Designing a minibinder against an AhpC/TSA domain protein

The target is an alkyl hydroperoxide reductase subunit C/thiol specific antioxidant (AhpC/TSA) domain-containing protein from Oceanospirillales, or possibly one domain of it. Its site is a largely hydrophobic helical surface bordered by arginine-bearing loops.

Target sequence: MSMIGLRQPPAQRISDLPVCGERAPAFPWRNEGPADAVVAFLRHDGCPFAENTVKQLRRWAEDHPHVVVYLVSHGEPGVTGPWLESIGGTGSLQLIQDPSRALYAAWGLGYTRLWHFAGPASLAGVVRLWFRGIRNRSASGTRWQQAGMFLVEDGVITWRHIPASAENFALPPVAISP

Starting binder, 73 residues: QDIFVEEDKELGLYFAVVFEPFGEYDFEIDNAKVHVIPYEEDLSVIAIEGAKGVVYTKEEVREIAEKVLEELQ

Computed backbone of the complex, before any changes:
């Protein structure tokens, strides 16, 4: 067993991180190009911060039924479904499985450093979530994956959240007009 | 051995982190409530709720964490 899990997956070619005002990268999981959507890339299955993201986005999606919300995971496909069911299911969120992390890379999301998930802010976040009943669960995927979330309107990124540390969280603004 | 001590003013808590995969535990040590919280595959967070109105120094927090580690060893 690695003492602190320091081994990263093999290096990948990471695209430039998309900025607001740019056209979104392709949505290869659908037949047409980018559309109005939220695309949320999870850190990893079993992570309390990923669980918090799923739970909050599930609620957000209920309040914004005209917005398609994609949930991208790089965990093992046979594990991701059961994990999501154990935390209350996905509701209207649409799961996209990306075990190779190719989608993460295409959206500019590379690897993080140890401080990202083991620094003081993230450790405090673990405690806060624990008091809310969100527990660390068995992991699938890599602890090193950068999470991110994008709001796409008419094919253009209009908002993004790229956590500076694992606990850092935001929801998309209210926004996509009918 | 690697004990990092922090204060979180928003939670009103002190915590220490250890690179050791303990299970989830609750203790009472020196009138402080202590929670051992698993994190990742190889970390534990020791969250310390002090007695009401008590402010701990970082060294006092470390001492409580060390007592927790002795209990878990």
């Amino acid at each position: 067993m690695s003492m602190i899990g320091l081994r990263q997956p093999p290096a990948q070619r990471i695209s430039d991180l998309p900025v607001c005002g740019e056209r979104a990268p392709a949505f290869p999981w659908r037949n047409e190009g980018p559309a109005d959507a939220v695309v949320a890339f999870l850190r990893h299955d079993g992570c309390p911060f990923a669980e918090n993201t799923v739970k909050q986005l599930r609620r957000w999606a209920e309040d914004h039924p005209h917005v398609v919300v994609y949930l991208v995971s790089h965990g093992e496909p046979g594990v991701t479904g059961p994990w999501l069911e154990s935390i209350g299911g996905t509701g209207s969120l649409q799961l996209i499985q990306d075990p190779s992390r190719a989608l993460y890379a295409a959206w500019g999301l590379g690897y993080t450093r140890l401080w990202h998930f083991a620094g003081p802010a993230s450790l405090a976040g673990v405690v806060r979530l624990w008091f809310r009943g969100i527990r660390n669960r068995s992991a699938s995927g890599t602890r090193w994956q950068q999470a991110g979330m994008f709001l796409v309107e008419d094919g253009v990124i209009t908002w993004r959240h790229i956590p500076a540390s694992a606990e850092n969280f935001a929801l998309p603004p209210v926004a996509i007009s009918p | 051995q690697d004990i990092f001590v922090e204060e979180d003013k928003e939670l009103g808590l002190y915590f220490a982190v250890v690179f050791e995969p303990f299970g989830e535990y609750d203790f009472e040590i020196d009138n402080a409530k202590v929670h051992v919280i698993p994190y990742e595959e190889d970390l534990s967070v020791i969250a310390i709720e002090g007695a009401k109105g008590v402010v701990y120094t970082k060294e006092e927090v470390r001492e409580i964490a060390e007592k927790v580690l002795e209990e878990l060893q």

The binder lays its strands across target L123, V127 and W130, while acidic side chains meet target R43, R128, R135 and R143. All structures and binding outcomes here are predicted, not measured. Each mutant is compared with the reference, meaning the best design so far, and every swap is in the binder.

1. F15V/V17G shrinks two side chains on the second strand, where F15 rests against target L123 and A124, and V17 against L123. Computed binding goes up, and this becomes the reference. V15 keeps those contacts and adds target V127, while G17 only grazes L123. Binder F19, L43 and V45 now reach target L114, F117 and L123, respectively. Less bulk may let the sheet settle closer, though neither swap is tested alone.

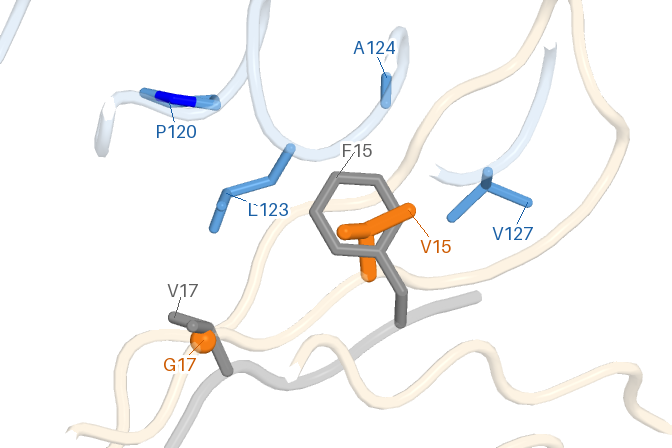
F15V/V17G near target L123, A124 and V127, with old side chains in gray, new ones in orange and target residues in blue. Throughout, dashed lines are the polar contacts of just the one model drawn; some don't hold up in repeat predictions, and the text doesn't count them.

2. E20Q/I37L changes a loop glutamate with no lasting target contact and a strand isoleucine lying against target V127 and W130. Computed binding is about level, so the reference stays. Q20 remains uninvolved and L37 touches the same partners, suggesting that a similarly sized hydrophobic side chain can do the job at 37.

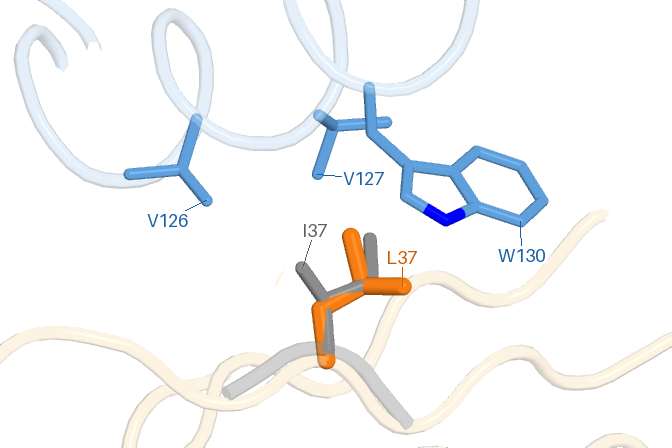
I37L beside target V126, V127 and W130.

3. D8L/L11F/L13M/E40K alters two regions. Binder D8 forms a salt bridge with target R128, and L11 and L13 together cover target V127, R128 and F131. Binder E40 pairs with target R43 and R143 and hydrogen-bonds to H44. Computed binding drops sharply. The pose shifts, and although the new hydrophobic residues find helix contacts, the salt bridges from 8 and 40 vanish. K40 sits near target R143, so repulsion probably contributes, but its share cannot be separated out.

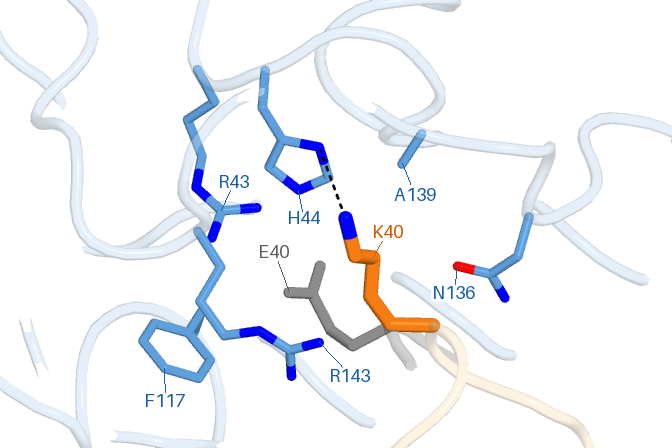
E40K among target R43, H44, N136 and R143.

4. L11Q/V15M replaces the loop leucine touching target V127 and R128 and the valine touching target L123, A124 and V127. There is little change in computed binding, and the mutant is set aside. Q11 disengages, M15 keeps L123 and A124, and binder E10 loses its salt bridge to target R128. New contacts from binder E41 to target I4 and binder E49 to target F131 may compensate.

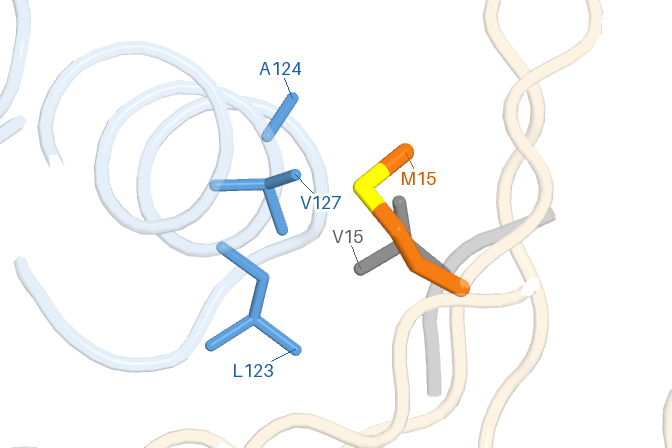
V15M with target L123, A124 and V127.

5. F19L/E24D trims two loop residues. F19 leans on target L114, while E24 hydrogen-bonds to target W130 and pairs with R135. Computed binding goes down. L19 touches target I4 instead, and D24 merely brushes W130, with no salt bridge. Aspartate keeps the charge but is one methylene shorter, so reach may matter here, although losing the ring at 19 could also cost something.

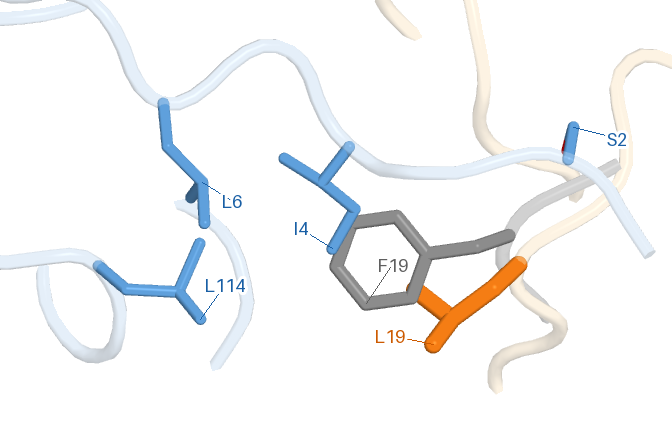
F19L with target I4, L6 and L114.

6. E40W/D42Q neutralizes two loop acids, both salt-bridged to target R143, with E40 also engaging target R43 and H44. The result is lower computed binding. W40 lies against target F117 and R143 without the old polar bonds, and Q42 hardly reaches target G5. Aromatic packing seems a poor substitute for charge pairing beside these arginines.

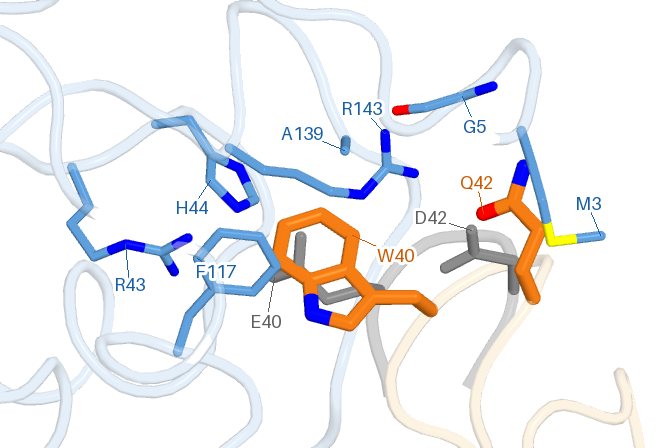
E40W/D42Q near target R43, H44, F117 and R143.

7. F4H/E24L/E40R/D42L changes a phenylalanine on target L123 and the acids that pair with target R135, R43 and R143. Computed binding falls a long way. The binder cannot be placed reliably, so there are no new contacts to interpret. Stripping away these carboxylates and adding an arginine plausibly spoils the match to a positively charged surface.

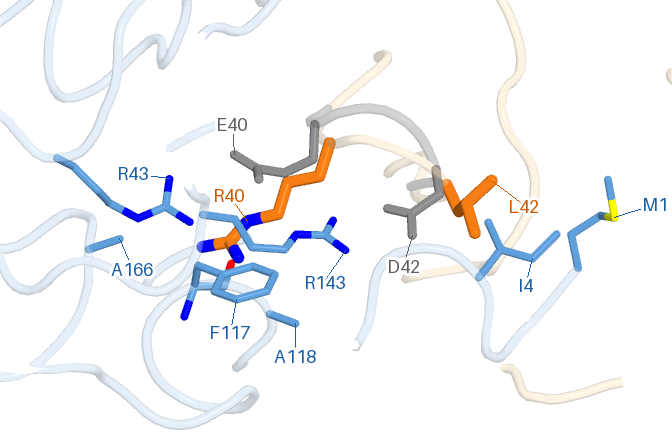
E40R/D42L laid onto the reference pose, near target R43, F117 and R143.

8. I37E/Y39F edits the fourth strand. I37 covers target V127 and W130, while Y39 nestles among target P48, F49, F117, L123 and V126 and hydrogen-bonds to the F117 backbone. Computed binding goes down steeply. F39 preserves the packing but lacks the hydroxyl for that bond. E37 touches target V126 and W130, and binder E24 loses its bridge to target R135. The missing hydrogen bond, a charge on a greasy patch, or both could be responsible.

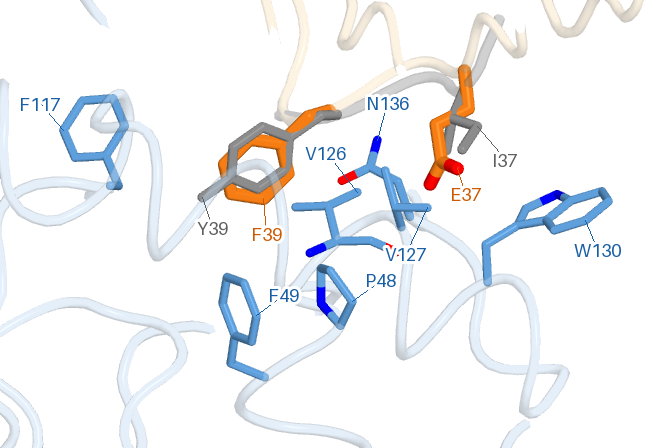
I37E/Y39F with target F49, F117, V126, V127 and W130.

9. E6Y/E49K replaces a first-strand glutamate against target P120 and a fifth-strand glutamate that skims target F131. Computed binding rises, and both swaps carry forward. Y6 contacts target P120 and L123, whereas K49 has no steady partner. An aromatic ring probably suits this nonpolar spot better than a carboxylate, though the charge change at 49 may contribute too.

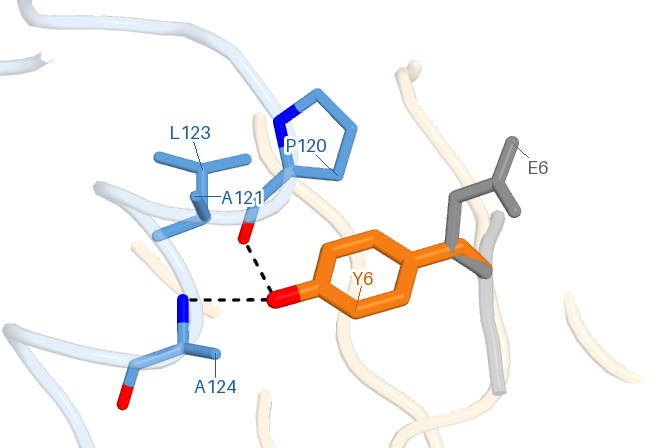
E6Y beside target P120 and L123.

10. E41H/D42V changes adjacent loop residues. E41 lightly touches target M3, I4 and A139. D42 contacts target I4, hydrogen-bonds to the G5 backbone and pairs with R143. A large fall in computed binding follows, with no dependable placement of the binder. Valine's side chain can make neither polar interaction, which is a likely cause, but the lost charge at 41 could also count.

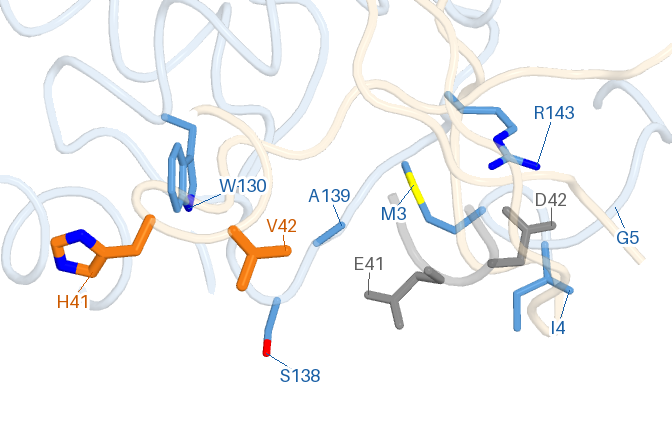
E41H/D42V overlaid on the reference pose, with target I4, G5, A139 and R143.

11. D2N/F4P/G50P/Y56L swaps three loop residues and a strand glycine. Of these, only F4 has a steady contact, with target L123. Computed binding goes up, making this the new reference. None of the new residues engages the target consistently, and binder V15 loses target V127, so the contacts do not explain the gain. The prolines might restrict the backbone usefully, but that is a guess.

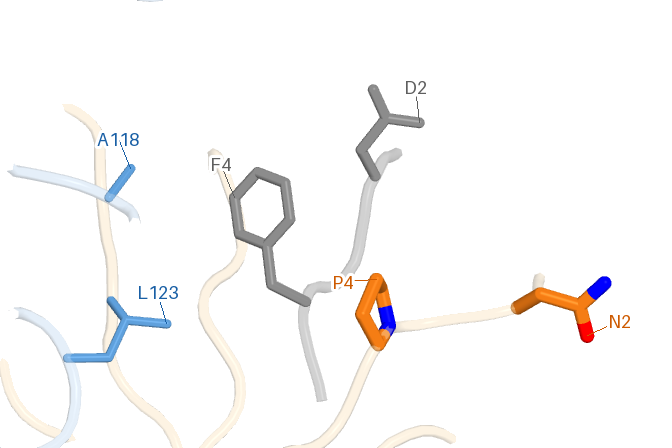
D2N/F4P with target A118 and L123.

12. F19Q/Y39I replaces a phenylalanine now only grazing target L114 and the tyrosine seated among target F49, F117, L123 and V126. This takes computed binding far down. Q19 finds target L6, but I39 retains only V126 and makes no bond to the F117 backbone. A short, branched side chain probably cannot fill the tyrosine's space, although the swap at 19 clouds the comparison.

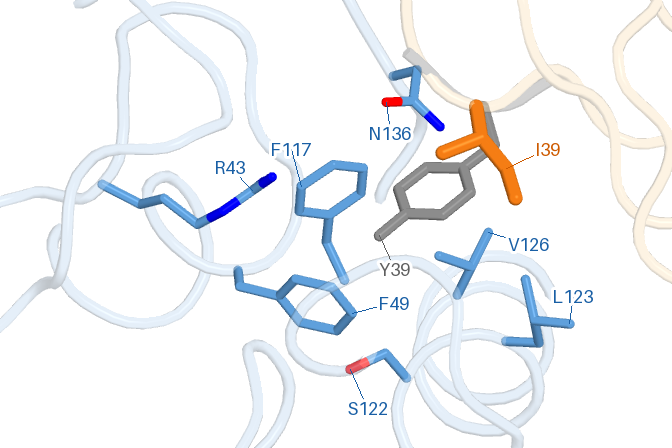
Y39I among target F49, F117, L123 and V126.

13. V15E/E24K puts an acid in place of the valine on target L123 and reverses the charge facing target W130 and R135. Computed binding declines. E15 lies on target L123 and A124, and K24 still touches W130 but loses the hydrogen bond and salt bridge. Both look unfavorable, since one partly buries a carboxylate and the other takes away an arginine's partner.

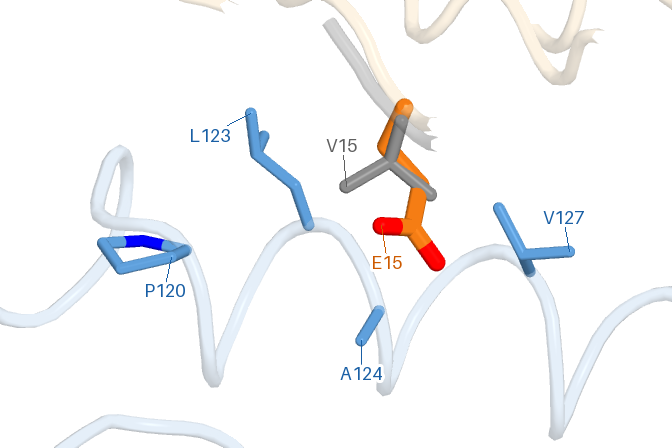
V15E near target L123, A124 and V127.

14. I37V/P38I/Y39E/V45L reworks the fourth and fifth strands. I37 sits on target V127 and W130, P38 brushes target N136, Y39 occupies its pocket by target F117, and V45 meets target L123 and V126. Computed binding plunges, and no trustworthy pose emerges. Trading the tyrosine for a charge in hydrophobic surroundings is the leading suspect, though the other swaps may add to the damage.

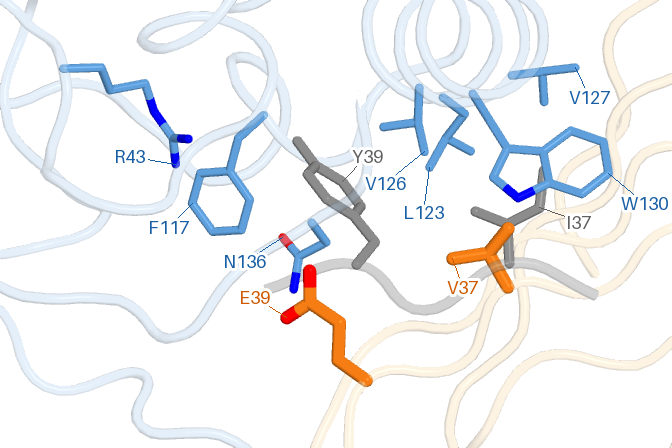
I37V/Y39E laid onto the reference pose, with target F117, L123, V126, V127 and W130.

15. Y6W/Y39R exchanges two tyrosines, with Y6 resting on target W115 and P120 and Y39 bonded to the target F117 backbone. Computed binding ends up much lower. W6 contacts target P120 and L123. R39 keeps the backbone bond and adds one to target S122, but loses packing against target F49 and F117 and approaches the like charge of target R43. Hydrogen bonding apparently cannot make up for the ring, though W6 is not tested separately.

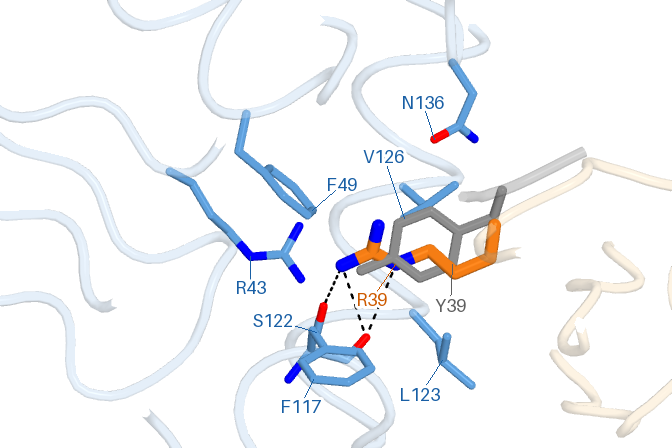
Y39R among target R43, F49, F117 and S122.

16. L11G/H35F removes the loop side chain on target V127 and R128 and replaces the strand histidine against target W130. Computed binding goes down heavily, leaving no reliable pose to explain why. Mutant 4 gives up the L11 contacts at no evident net cost, so their loss alone is an unconvincing cause. Glycine may loosen the loop, or phenylalanine may fit poorly at 35.

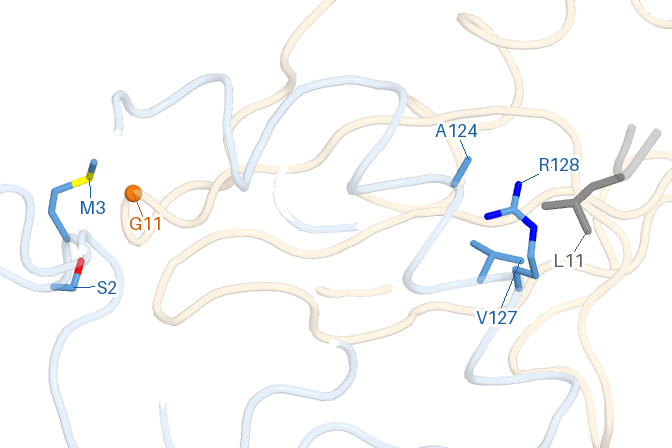
L11G overlaid on the reference pose, near target A124, V127 and R128.

The best design overall is mutant 11, with computed binding far above that of the start. It accumulates F15V/V17G, E6Y/E49K and D2N/F4P/G50P/Y56L, and its interface is confidently predicted.

Final sequence: QNIPVYEDKELGLYVAGVFEPFGEYDFEIDNAKVHVIPYEEDLSVIAIKPAKGVVLTKEEVREIAEKVLEELQ

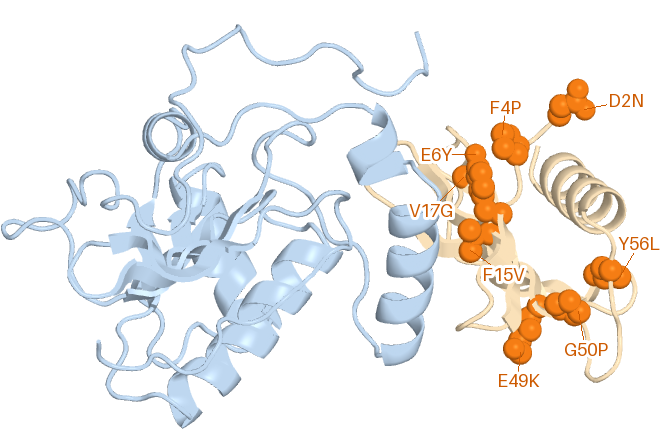
The final complex, with the target in pale blue, the binder in pale orange and side chains that differ from the start as orange spheres.

For this target, the predictions favor a hydrophobic sheet face edged with acids. At its center they favor tyrosine at binder 39, with the ring against target F49, F117, L123 and V126 and the hydroxyl bonded to the F117 backbone. Every mutant replacing it, whether with F, I, E or R, has far lower computed binding, although each also carries other swaps.

At the edges, they favor binder E40 and D42 facing target R43 and R143, and the full length of binder E24 reaching target W130 and R135. Binder D8 and E10 supply matching charges for target R128. Across the helical surface, the favored binder has tyrosine at 6, isoleucine or leucine at 37, and a compact valine and glycine at 15 and 17, with methionine apparently tolerated at 15.

The predictions argue against neutralizing or reversing the acids at binder 24, 40 and 42, putting charges at 15, 37 or 39, and combining glycine at 11 with phenylalanine at 35.